The target is Hypoxic response protein 1, from Actinomycetes.

Target sequence: MTAPTAEKTARDLMHSGVQCVKSTETVATAAVKMRDLDVGCMPICGPDDKLIGMLTDRDIVTECVAQGKDMTMMQAGDLAHGRPAWVKSTATKDQVLALMSEHQVRRLPVIEDGKLVGMISECDLVRGLEKDDVAKFCNAVYGV

Starting binder sequence: SALERELARLNRQADRIVDRMAKYWHKATYYWRRRKSSKSAKKAKEYRRKAKREARKLVKTFEQFKEVEKKIAEAEAQ

This is the structural model for those sequences.
């Protein structure tokens, strides 16, 4: 009996060593981090590297700047969304893609044992594609 | 060195191809979901056509990506 080929998971494809915004950091600090990392969103982290939300540049524009609030006084945690979308470290490529599509996001935090362990992007998924993965996608599209 | 410059060029090329693949994958998935949720037969047919178009682009760019990966591997072996 041969072992089945293991399907790559979010943990296999993710970027580890995640830069996040602490919930107590100001929105101004978050904006600087986004600029310096050239990203439009960042996870918001509480104690023990626990994910408490996601912060986007759109959130800063619509919920801070447009509301006339002071970016240097407002904390990132004040802009935490309700339940952030995230994936288990054991999630498959299909599971990650489905969640990205459902929530209309291109990056998701990866959670293992209640802790943020990484971020996975559409580019990370794409770099992990094999010929069989591409064939499965095309069959799903044509088979409907 | 010349080899280092070529590797940098190939890696930038690979990054651009990955960006296009991600775009096509995202669009194909979006149109496929819109097809499944559409209540109009005309709209469903339109979304199916668009999803197939993006899927063909994905296949083509995947082949390009694998070719660039091969070139990078060959250069690194030197």
């Amino acid at each position: 009996m041969t072992a089945p080929t293991a399907e790559k998971t979010a943990r296999d494809l993710m970027h580890s060593g995640v830069q996040c915004v602490k919930s107590t950091e100001t929105v101004a600090t978050a904006a600087v981090k986004m600029r310096d990392l050239d990203v439009g969103c960042m996870p918001i982290c509480g104690p023990d590297d626990k994910l408490i939300g996601m912060l986007t540049d759109r959130d800063i524009v619509t919920e801070c700047v447009a509301q006339g609030k002071d970016m240097t006084m407002m904390q990132a945690g004040d802009l935490a969304h309700g339940r952030p979308a995230w994936v288990k470290s054991t999630a498959t490529k299909d599971q990650v893609l489905a969640l990205m599509s459902e929530h209309q996001v291109r990056r998701l935090p990866v959670i293992e044992d209640g802790k943020l362990v990484g971020m996975i992007s559409e580019c990370d998924l794409v770099r992990g594609l094999e010929k069989d993965d591409v064939a499965k996608f095309c069959n799903a599209v044509y088979g409907v | 060195s010349a080899l280092e410059r070529e590797l940098a060029r190939l890696n930038r090329q690979a990054d651009r191809i990955v960006d296009r693949m991600a775009k096509y994958w995202h669009k194909a998935t979006y149109y496929w979901r819109r097809r499944k949720s559409s209540k109009s037969a005309k709209k469903a047919k339109e979304y199916r056509r668009k999803a197939k178009r993006e899927a063909r682009k994905l296949v083509k760019t995947f082949e390009q990506f694998k070719e660039v990966e091969k070139k990078i591997a060959e250069a690194e072996a030197q």

All structures here are computer models, and every effect on binding is predicted from them rather than measured.

## Trial 1: position 65

The binder's Phe65, in its second helix, rests against the target's Arg127. Is valine in place of Phe65 bad news for binding?

Yes, it is predicted to be very bad news, and the starting design remains the running best. No reliable binding pose emerges. Short, branched valine probably cannot replace a flat ring lying along the arginine side chain.

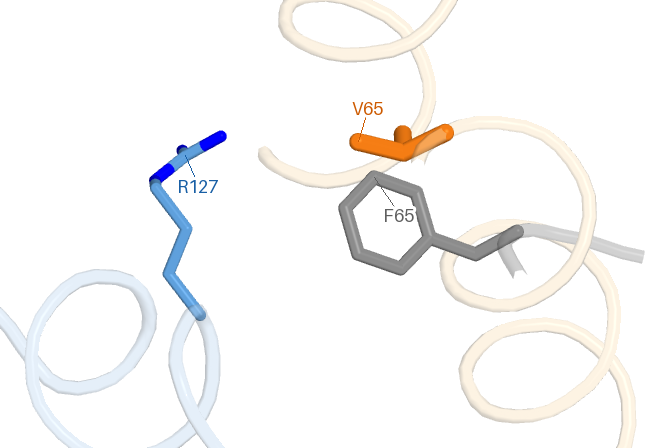
Valine in place of binder Phe65 near target Arg127, with the old side chain gray, the new one orange and target residues blue. In every panel, a dashed line is a polar contact in that particular model; a bond that most other predictions lack is treated as absent in the text.

## Trial 2: position 25

Trp25, in the binder's first helix, sits among the target's Leu97, Leu125, Val126, Leu129 and Phe137. Does phenylalanine in place of Trp25 sacrifice binding strength?

No, predicted strength improves, and this becomes the running best. Phe25 touches Leu97, Val126 and Phe137. Although it reaches less of the hydrophobic patch, the smaller ring may fit more comfortably.

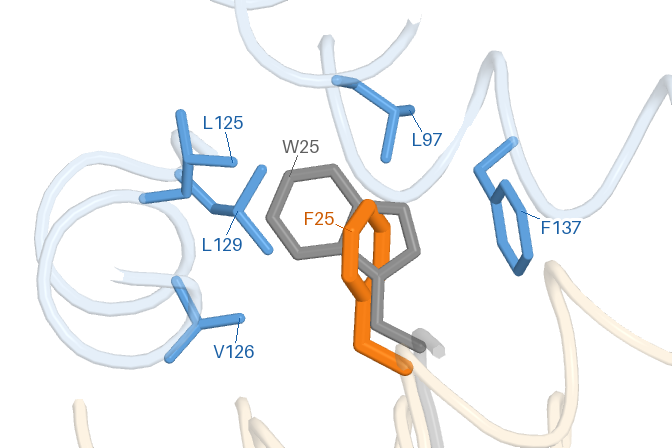
Phenylalanine in place of binder Trp25, with target Leu97, Leu125, Val126, Leu129 and Phe137.

## Trial 3: positions 32 and 52

The binder's Trp32 contacts the target's Ala140 and Val141, and its Lys52 contacts Tyr142. Do asparagine in place of Trp32 and isoleucine in place of Lys52 favour or disfavour binding?

They favour it in the prediction, and both are carried forward. Asn32 only grazes the old partners, Ile52 keeps Tyr142, and binder Arg33 gains target Gln104. Shedding a bulky ring may let the binder settle better, but this trial cannot separate the substitutions.

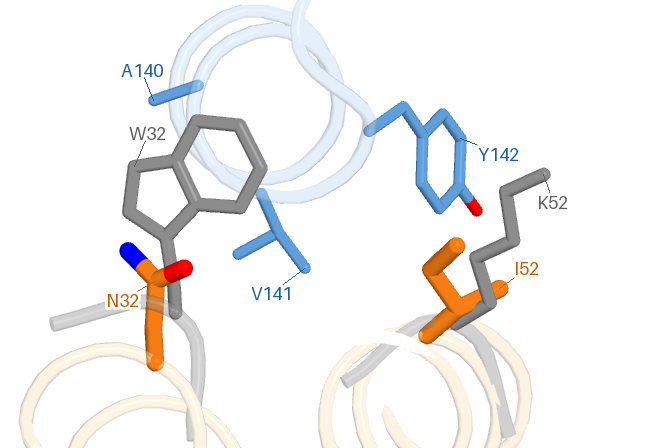
Asparagine in place of binder Trp32 and isoleucine in place of Lys52, with target Ala140, Val141 and Tyr142.

## Trial 4: positions 21 and 22

The binder's Met21 touches the target's Val126, while its Ala22 lies against Glu122 and Cys123. Are tyrosine in place of Met21 and valine in place of Ala22 harmful or helpful?

Harmful, the model suggests, so neither is kept. Tyr21 additionally reaches Leu129, but Val22 loses Cys123. Binder Phe25 also loses the target's Glu122, Leu125 and Val126, which it touches in the running best. The added bulk may prop the helices apart.

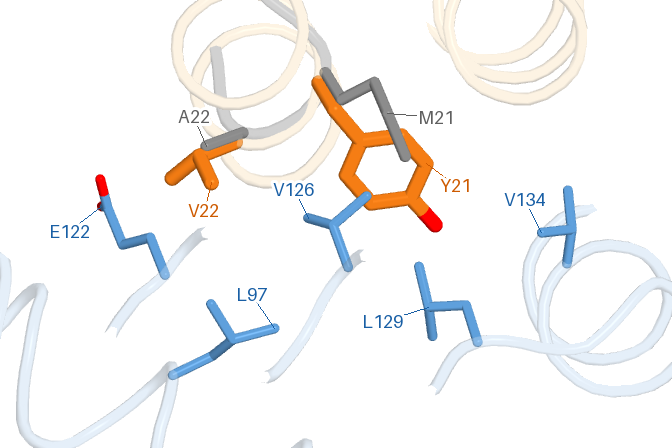
Tyrosine in place of binder Met21 and valine in place of Ala22, with target Leu97, Glu122, Val126, Leu129 and Val134 and the old binder laid onto the new pose.

## Trial 5: positions 25 and 48

The binder's Phe25 nestles against the target's Leu97, Glu122, Leu125, Val126 and Phe137, and its Arg48 hydrogen-bonds to the backbone of Tyr142. Are glutamate in place of Phe25 and histidine in place of Arg48 bad news?

Yes, predicted binding is far worse, and both are discarded. The model cannot place the binder with confidence. Glutamate would bury a charge in a greasy patch beside another glutamate, and histidine may be too short for the hydrogen bond.

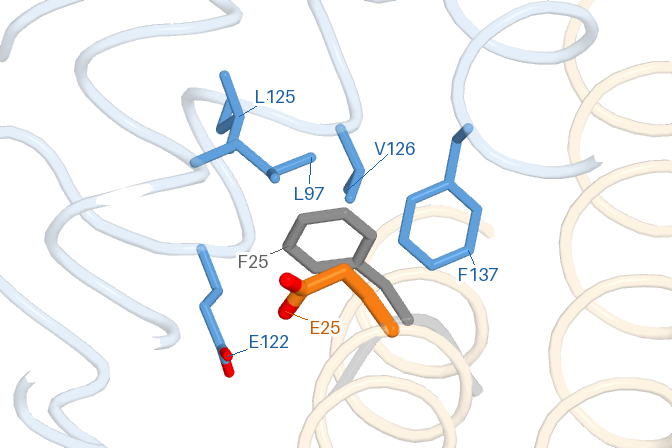
Glutamate in place of binder Phe25, laid onto the earlier design's pose, with target Leu97, Glu122, Leu125, Val126 and Phe137.

## Trial 6: positions 18 and 56

The binder's Val18 packs against the target's Cys123 and Arg127, while its Arg56 just brushes Tyr142. Do glutamate in place of Val18 and histidine in place of Arg56 sacrifice binding strength?

Yes, a great deal of predicted strength is lost, and the running best stands. No dependable pose is found. Glutamate might seem a good partner for Arg127, but this spot probably needs nonpolar packing. The histidine's share is unknown.

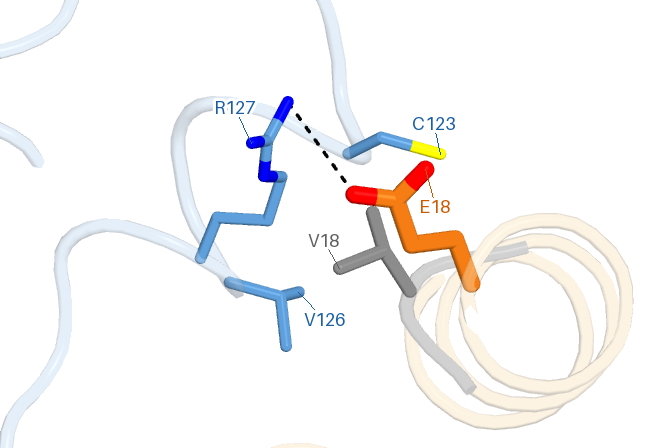
Glutamate in place of binder Val18, with target Cys123, Val126 and Arg127.

## Trial 7: positions 18 and 26

Near Val18 and its target partners Cys123 and Arg127, the binder's His26 packs against and hydrogen-bonds to the target's Arg106 and Glu122. Do asparagine in place of Val18 and leucine in place of His26 favour or disfavour binding?

They strongly disfavour computed binding and are dropped. Asn18 makes only glancing contact. Leu26 touches the target's Met100 and Glu122, but its side chain cannot hydrogen-bond, and binder Asp15 loses its salt bridge to Arg127. Each position seems to receive the wrong polarity.

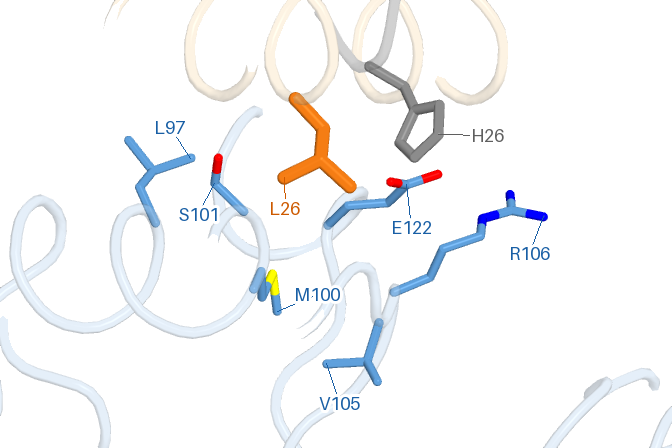
Leucine in place of binder His26, with target Leu97, Met100, Ser101, Val105, Arg106 and Glu122.

## Trial 8: positions 21 and 26

The binder's Met21 leans on the target's Val126, and its His26 links Arg106 and Glu122. Are leucine in place of Met21 and lysine in place of His26 harmful or helpful?

Very harmful, by the prediction, so the running best is unchanged. Leu21 retains Val126, but Lys26 loses the hydrogen bonds and brings a positive charge close to Arg106. Binder Ala22 and Phe25 also shed contacts. Repulsion is a plausible cause, though leucine may contribute.

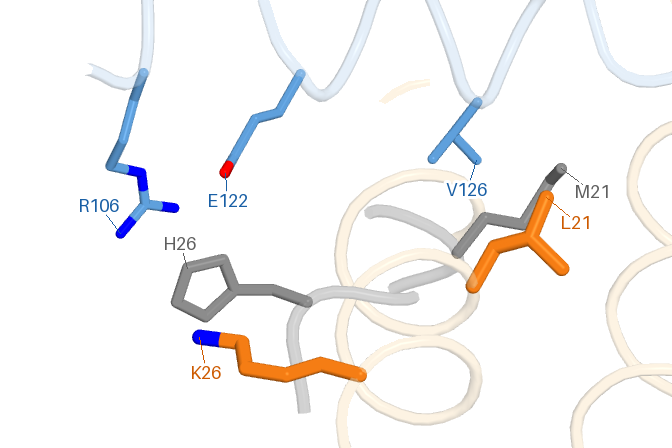
Leucine in place of binder Met21 and lysine in place of His26, with target Arg106, Glu122 and Val126.

## Trial 9: positions 55 and 62

The binder's Ala55 lightly touches the target's Phe137, Cys138, Val141 and Tyr142, and its Phe62 covers Leu129, Glu130, Lys131 and Val134. Are isoleucine in place of Ala55 and asparagine in place of Phe62 bad news?

Yes, modelled binding weakens, and neither is kept. Ile55 presses against Phe137, Cys138 and Val141, but binder Phe25 loses Phe137, and Asn62 scarcely reaches the target. Filling one gap apparently fails to repay the packing lost elsewhere.

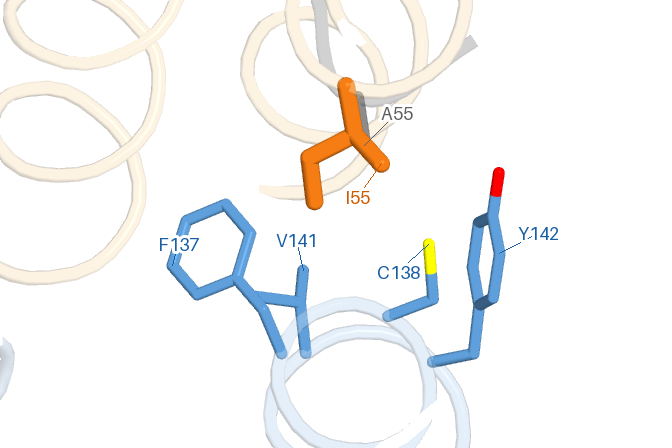
Isoleucine in place of binder Ala55, with target Phe137, Cys138, Val141 and Tyr142.

## Trial 10: positions 18 and 30

The binder's Val18 sits against the target's Cys123 and Arg127, and its Tyr30 skims Gln104. Do arginine in place of Val18 and serine in place of Tyr30 sacrifice binding strength?

Yes, predicted strength falls sharply, and both are set aside. The model finds no convincing pose. Arginine would put bulk and like charge beside Arg127. Acidic, neutral polar and basic replacements all fare badly, suggesting that position 18 needs a hydrophobic residue, although each comes with a second substitution.

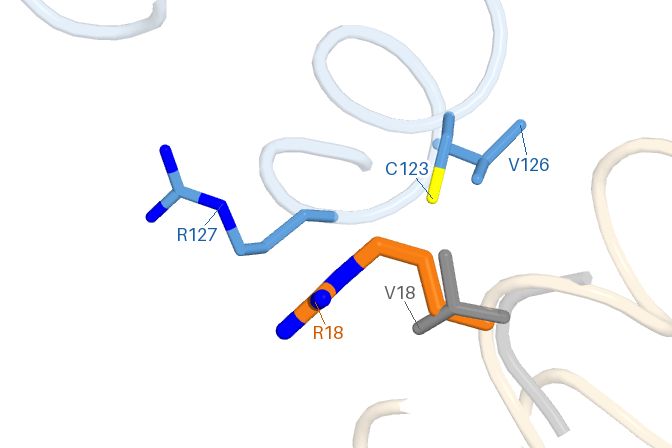
Arginine in place of binder Val18, with target Cys123, Val126 and Arg127.

## Trial 11: positions 25 and 26

The binder's Phe25 fills the target's patch around Leu97, Val126 and Phe137, while its His26 bonds to Arg106 and Glu122. Do leucine in place of Phe25 and lysine in place of His26 favour or disfavour binding?

They are predicted to disfavour it, and the running best holds. Leu25 keeps only Leu97 and Phe137, and Lys26 again sits near Arg106. Thinner packing and charge repulsion could both matter.

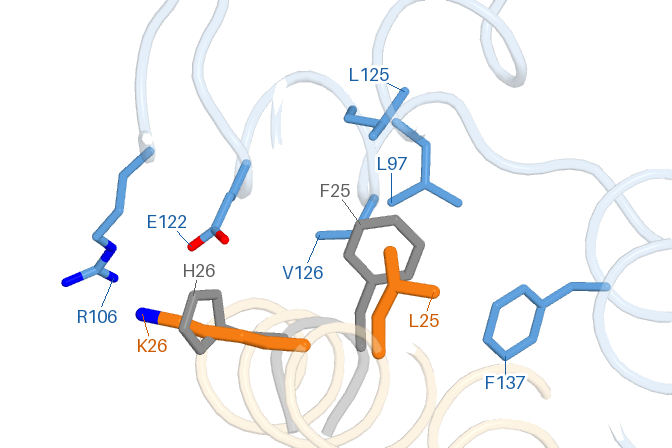
Leucine in place of binder Phe25 and lysine in place of His26, with target Leu97, Arg106, Glu122, Leu125, Val126 and Phe137.

## Trial 12: positions 59 and 62

The binder's Val59 grazes the target's Val134 and Cys138, and its Phe62 lies across Leu129, Glu130, Lys131 and Val134. Are alanine in place of Val59 and histidine in place of Phe62 harmful or helpful?

Helpful, according to the model, and this becomes the running best. His62 packs against Leu129, Glu130 and Val134 and adds a hydrogen bond to the Leu129 backbone. A polar ring may suit this loop by offering the packing that asparagine lacks. Ala59 still touches only lightly, but binder Ala55 now meets Val141, so the smaller residue may also help.

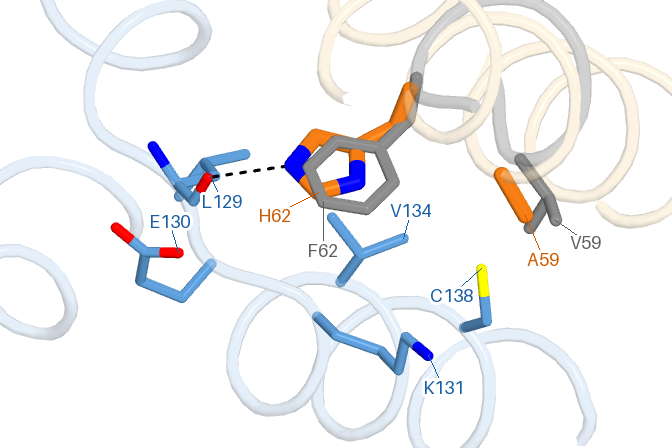
Alanine in place of binder Val59 and histidine in place of Phe62, with target Leu129, Glu130, Lys131, Val134 and Cys138.

## Trial 13: position 33

The binder's Arg33 rests on the target's Gln104. Is phenylalanine in place of Arg33 bad news?

No, it is neither good nor bad for predicted binding, and arginine stays. Phe33 touches the same glutamine, suggesting that this contact does not depend on charge.

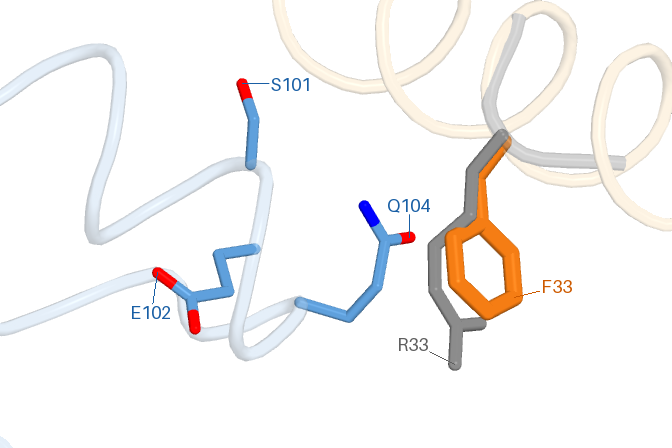
Phenylalanine in place of binder Arg33, with target Ser101, Glu102 and Gln104.

## Trial 14: positions 28 and 51

The binder's Ala28 packs against the target's Phe137, and its Ala51 just reaches Val141. Do leucine in place of Ala28 and valine in place of Ala51 sacrifice binding strength?

Yes, computed strength drops, and both alanines stay. Val51 gains firmer contact with Val141, but Leu28 loses Phe137. The binder's Thr29, Ala55 and Arg56 also lose contacts along that stretch of target, which the larger side chains probably push away.

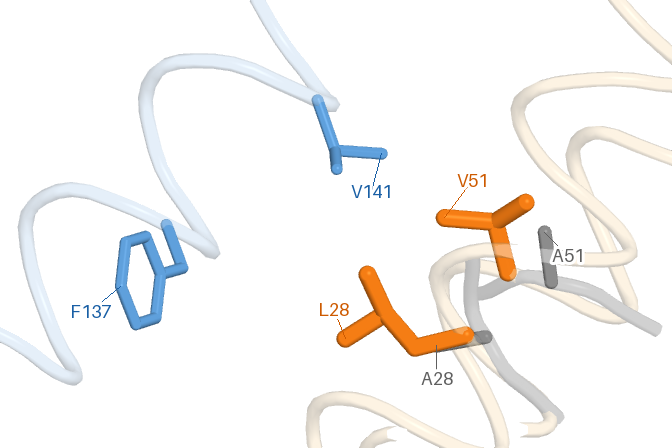
Leucine in place of binder Ala28 and valine in place of Ala51, with target Phe137 and Val141.

## Trial 15: position 21

The binder's Met21 contacts the target's Val126. Does phenylalanine in place of Met21 favour or disfavour binding?

It heavily disfavours predicted binding and is not kept. The ring reaches Val126 and Leu129, but the pose shifts. Binder Asp15 loses its salt bridge to target Arg127, and binder Asp19 approaches the like-charged target Glu122. Given the earlier results with tyrosine and leucine, methionine's slim, flexible shape seems to matter more than hydrophobicity alone.

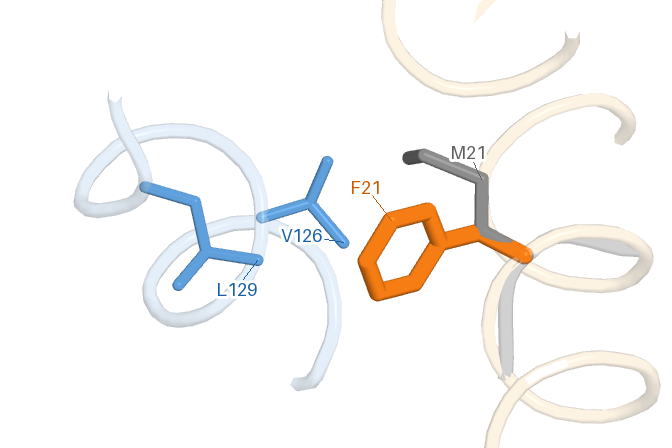
Phenylalanine in place of binder Met21, with target Val126 and Leu129 and the old binder laid onto the new pose.

## Trial 16: position 25

The binder's Phe25 touches the target's Leu97, Glu122, Leu125, Val126 and Phe137. Is tryptophan in place of Phe25, restoring the original residue, harmful or helpful?

Very harmful in the model, so phenylalanine stays. Trp25 misses Leu125, and binder Thr29 loses target Ser101 and Phe137, while binder Arg33 trades Gln104 for a hydrogen bond to Ser101. The larger ring may unseat its neighbours, though these changes hardly explain so large a drop.

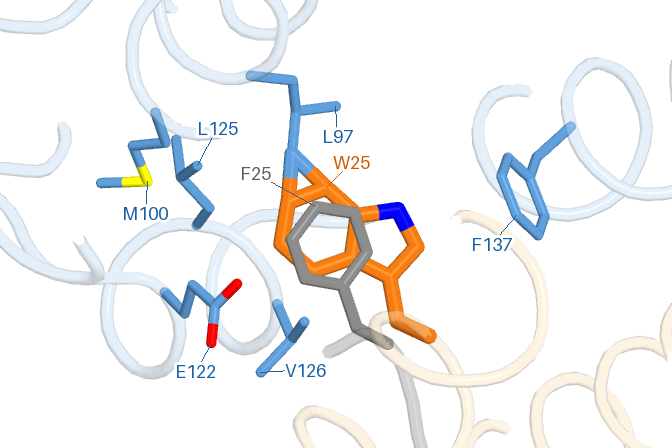
Tryptophan in place of binder Phe25, with target Leu97, Met100, Glu122, Leu125, Val126 and Phe137.

## Trial 17: position 52

The binder's Ile52 lies against the target's Tyr142. Is lysine in place of Ile52, another return to the original, bad news?

No, predicted binding is about the same, and isoleucine stays. Lys52 also packs against Tyr142, presumably through its hydrocarbon stem. This hints that the gain in trial 3 comes mainly from Asn32, although the surrounding design has since changed.

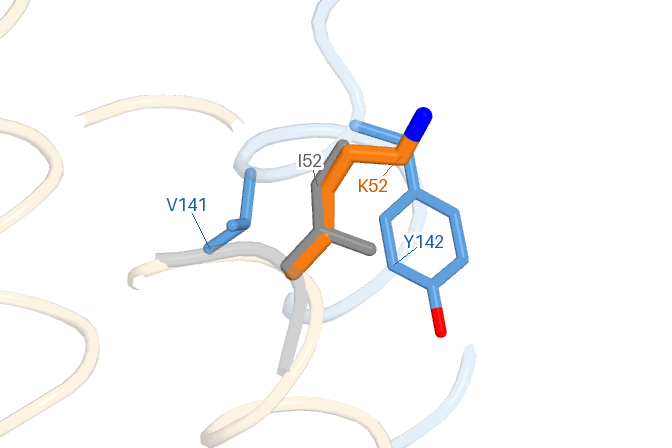
Lysine in place of binder Ile52, with target Val141 and Tyr142.

## What the target wants

The best design overall comes from trial 12. It differs from the start by Phe25, Asn32, Ile52, Ala59 and His62, and is predicted to bind far better, with a confidently modelled interface.

Final binder sequence: SALERELARLNRQADRIVDRMAKYFHKATYYNRRRKSSKSAKKAKEYRRKAIREARKLAKTHEQFKEVEKKIAEAEAQ

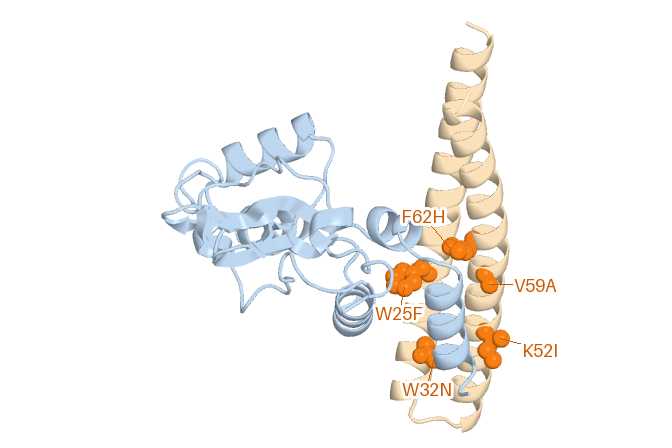
The final complex, with the target pale blue, the binder pale orange and side chains that differ from the start as orange spheres.

On the binder's first helix, the predictions favour phenylalanine at 25, filling the target's patch of Leu97, Leu125, Val126 and Phe137. Around it they favour a compact hydrophobic residue at 18, flexible methionine at 21, alanines at 22 and 28, and hydrogen-bonding histidine at 26 facing the target's Arg106 and Glu122. Position 32 appears not to need a large ring.

On the second helix, they favour a polar ring at 62 beside the target's Leu129 loop, together with alanine at 59. The target's Arg127 is best met by the binder's aromatic Phe65 and its salt-bridging Asp15. Positions 33 and 52 tolerate the alternatives tried.

The predictions argue against polar or charged residues at 18, glutamate or tryptophan at 25, lysine at 26, rings at 21, valine at 65, and extra bulk where alanines meet the target. Many of these preferences rest on paired substitutions, so the evidence is most direct at 21, 25 and 65.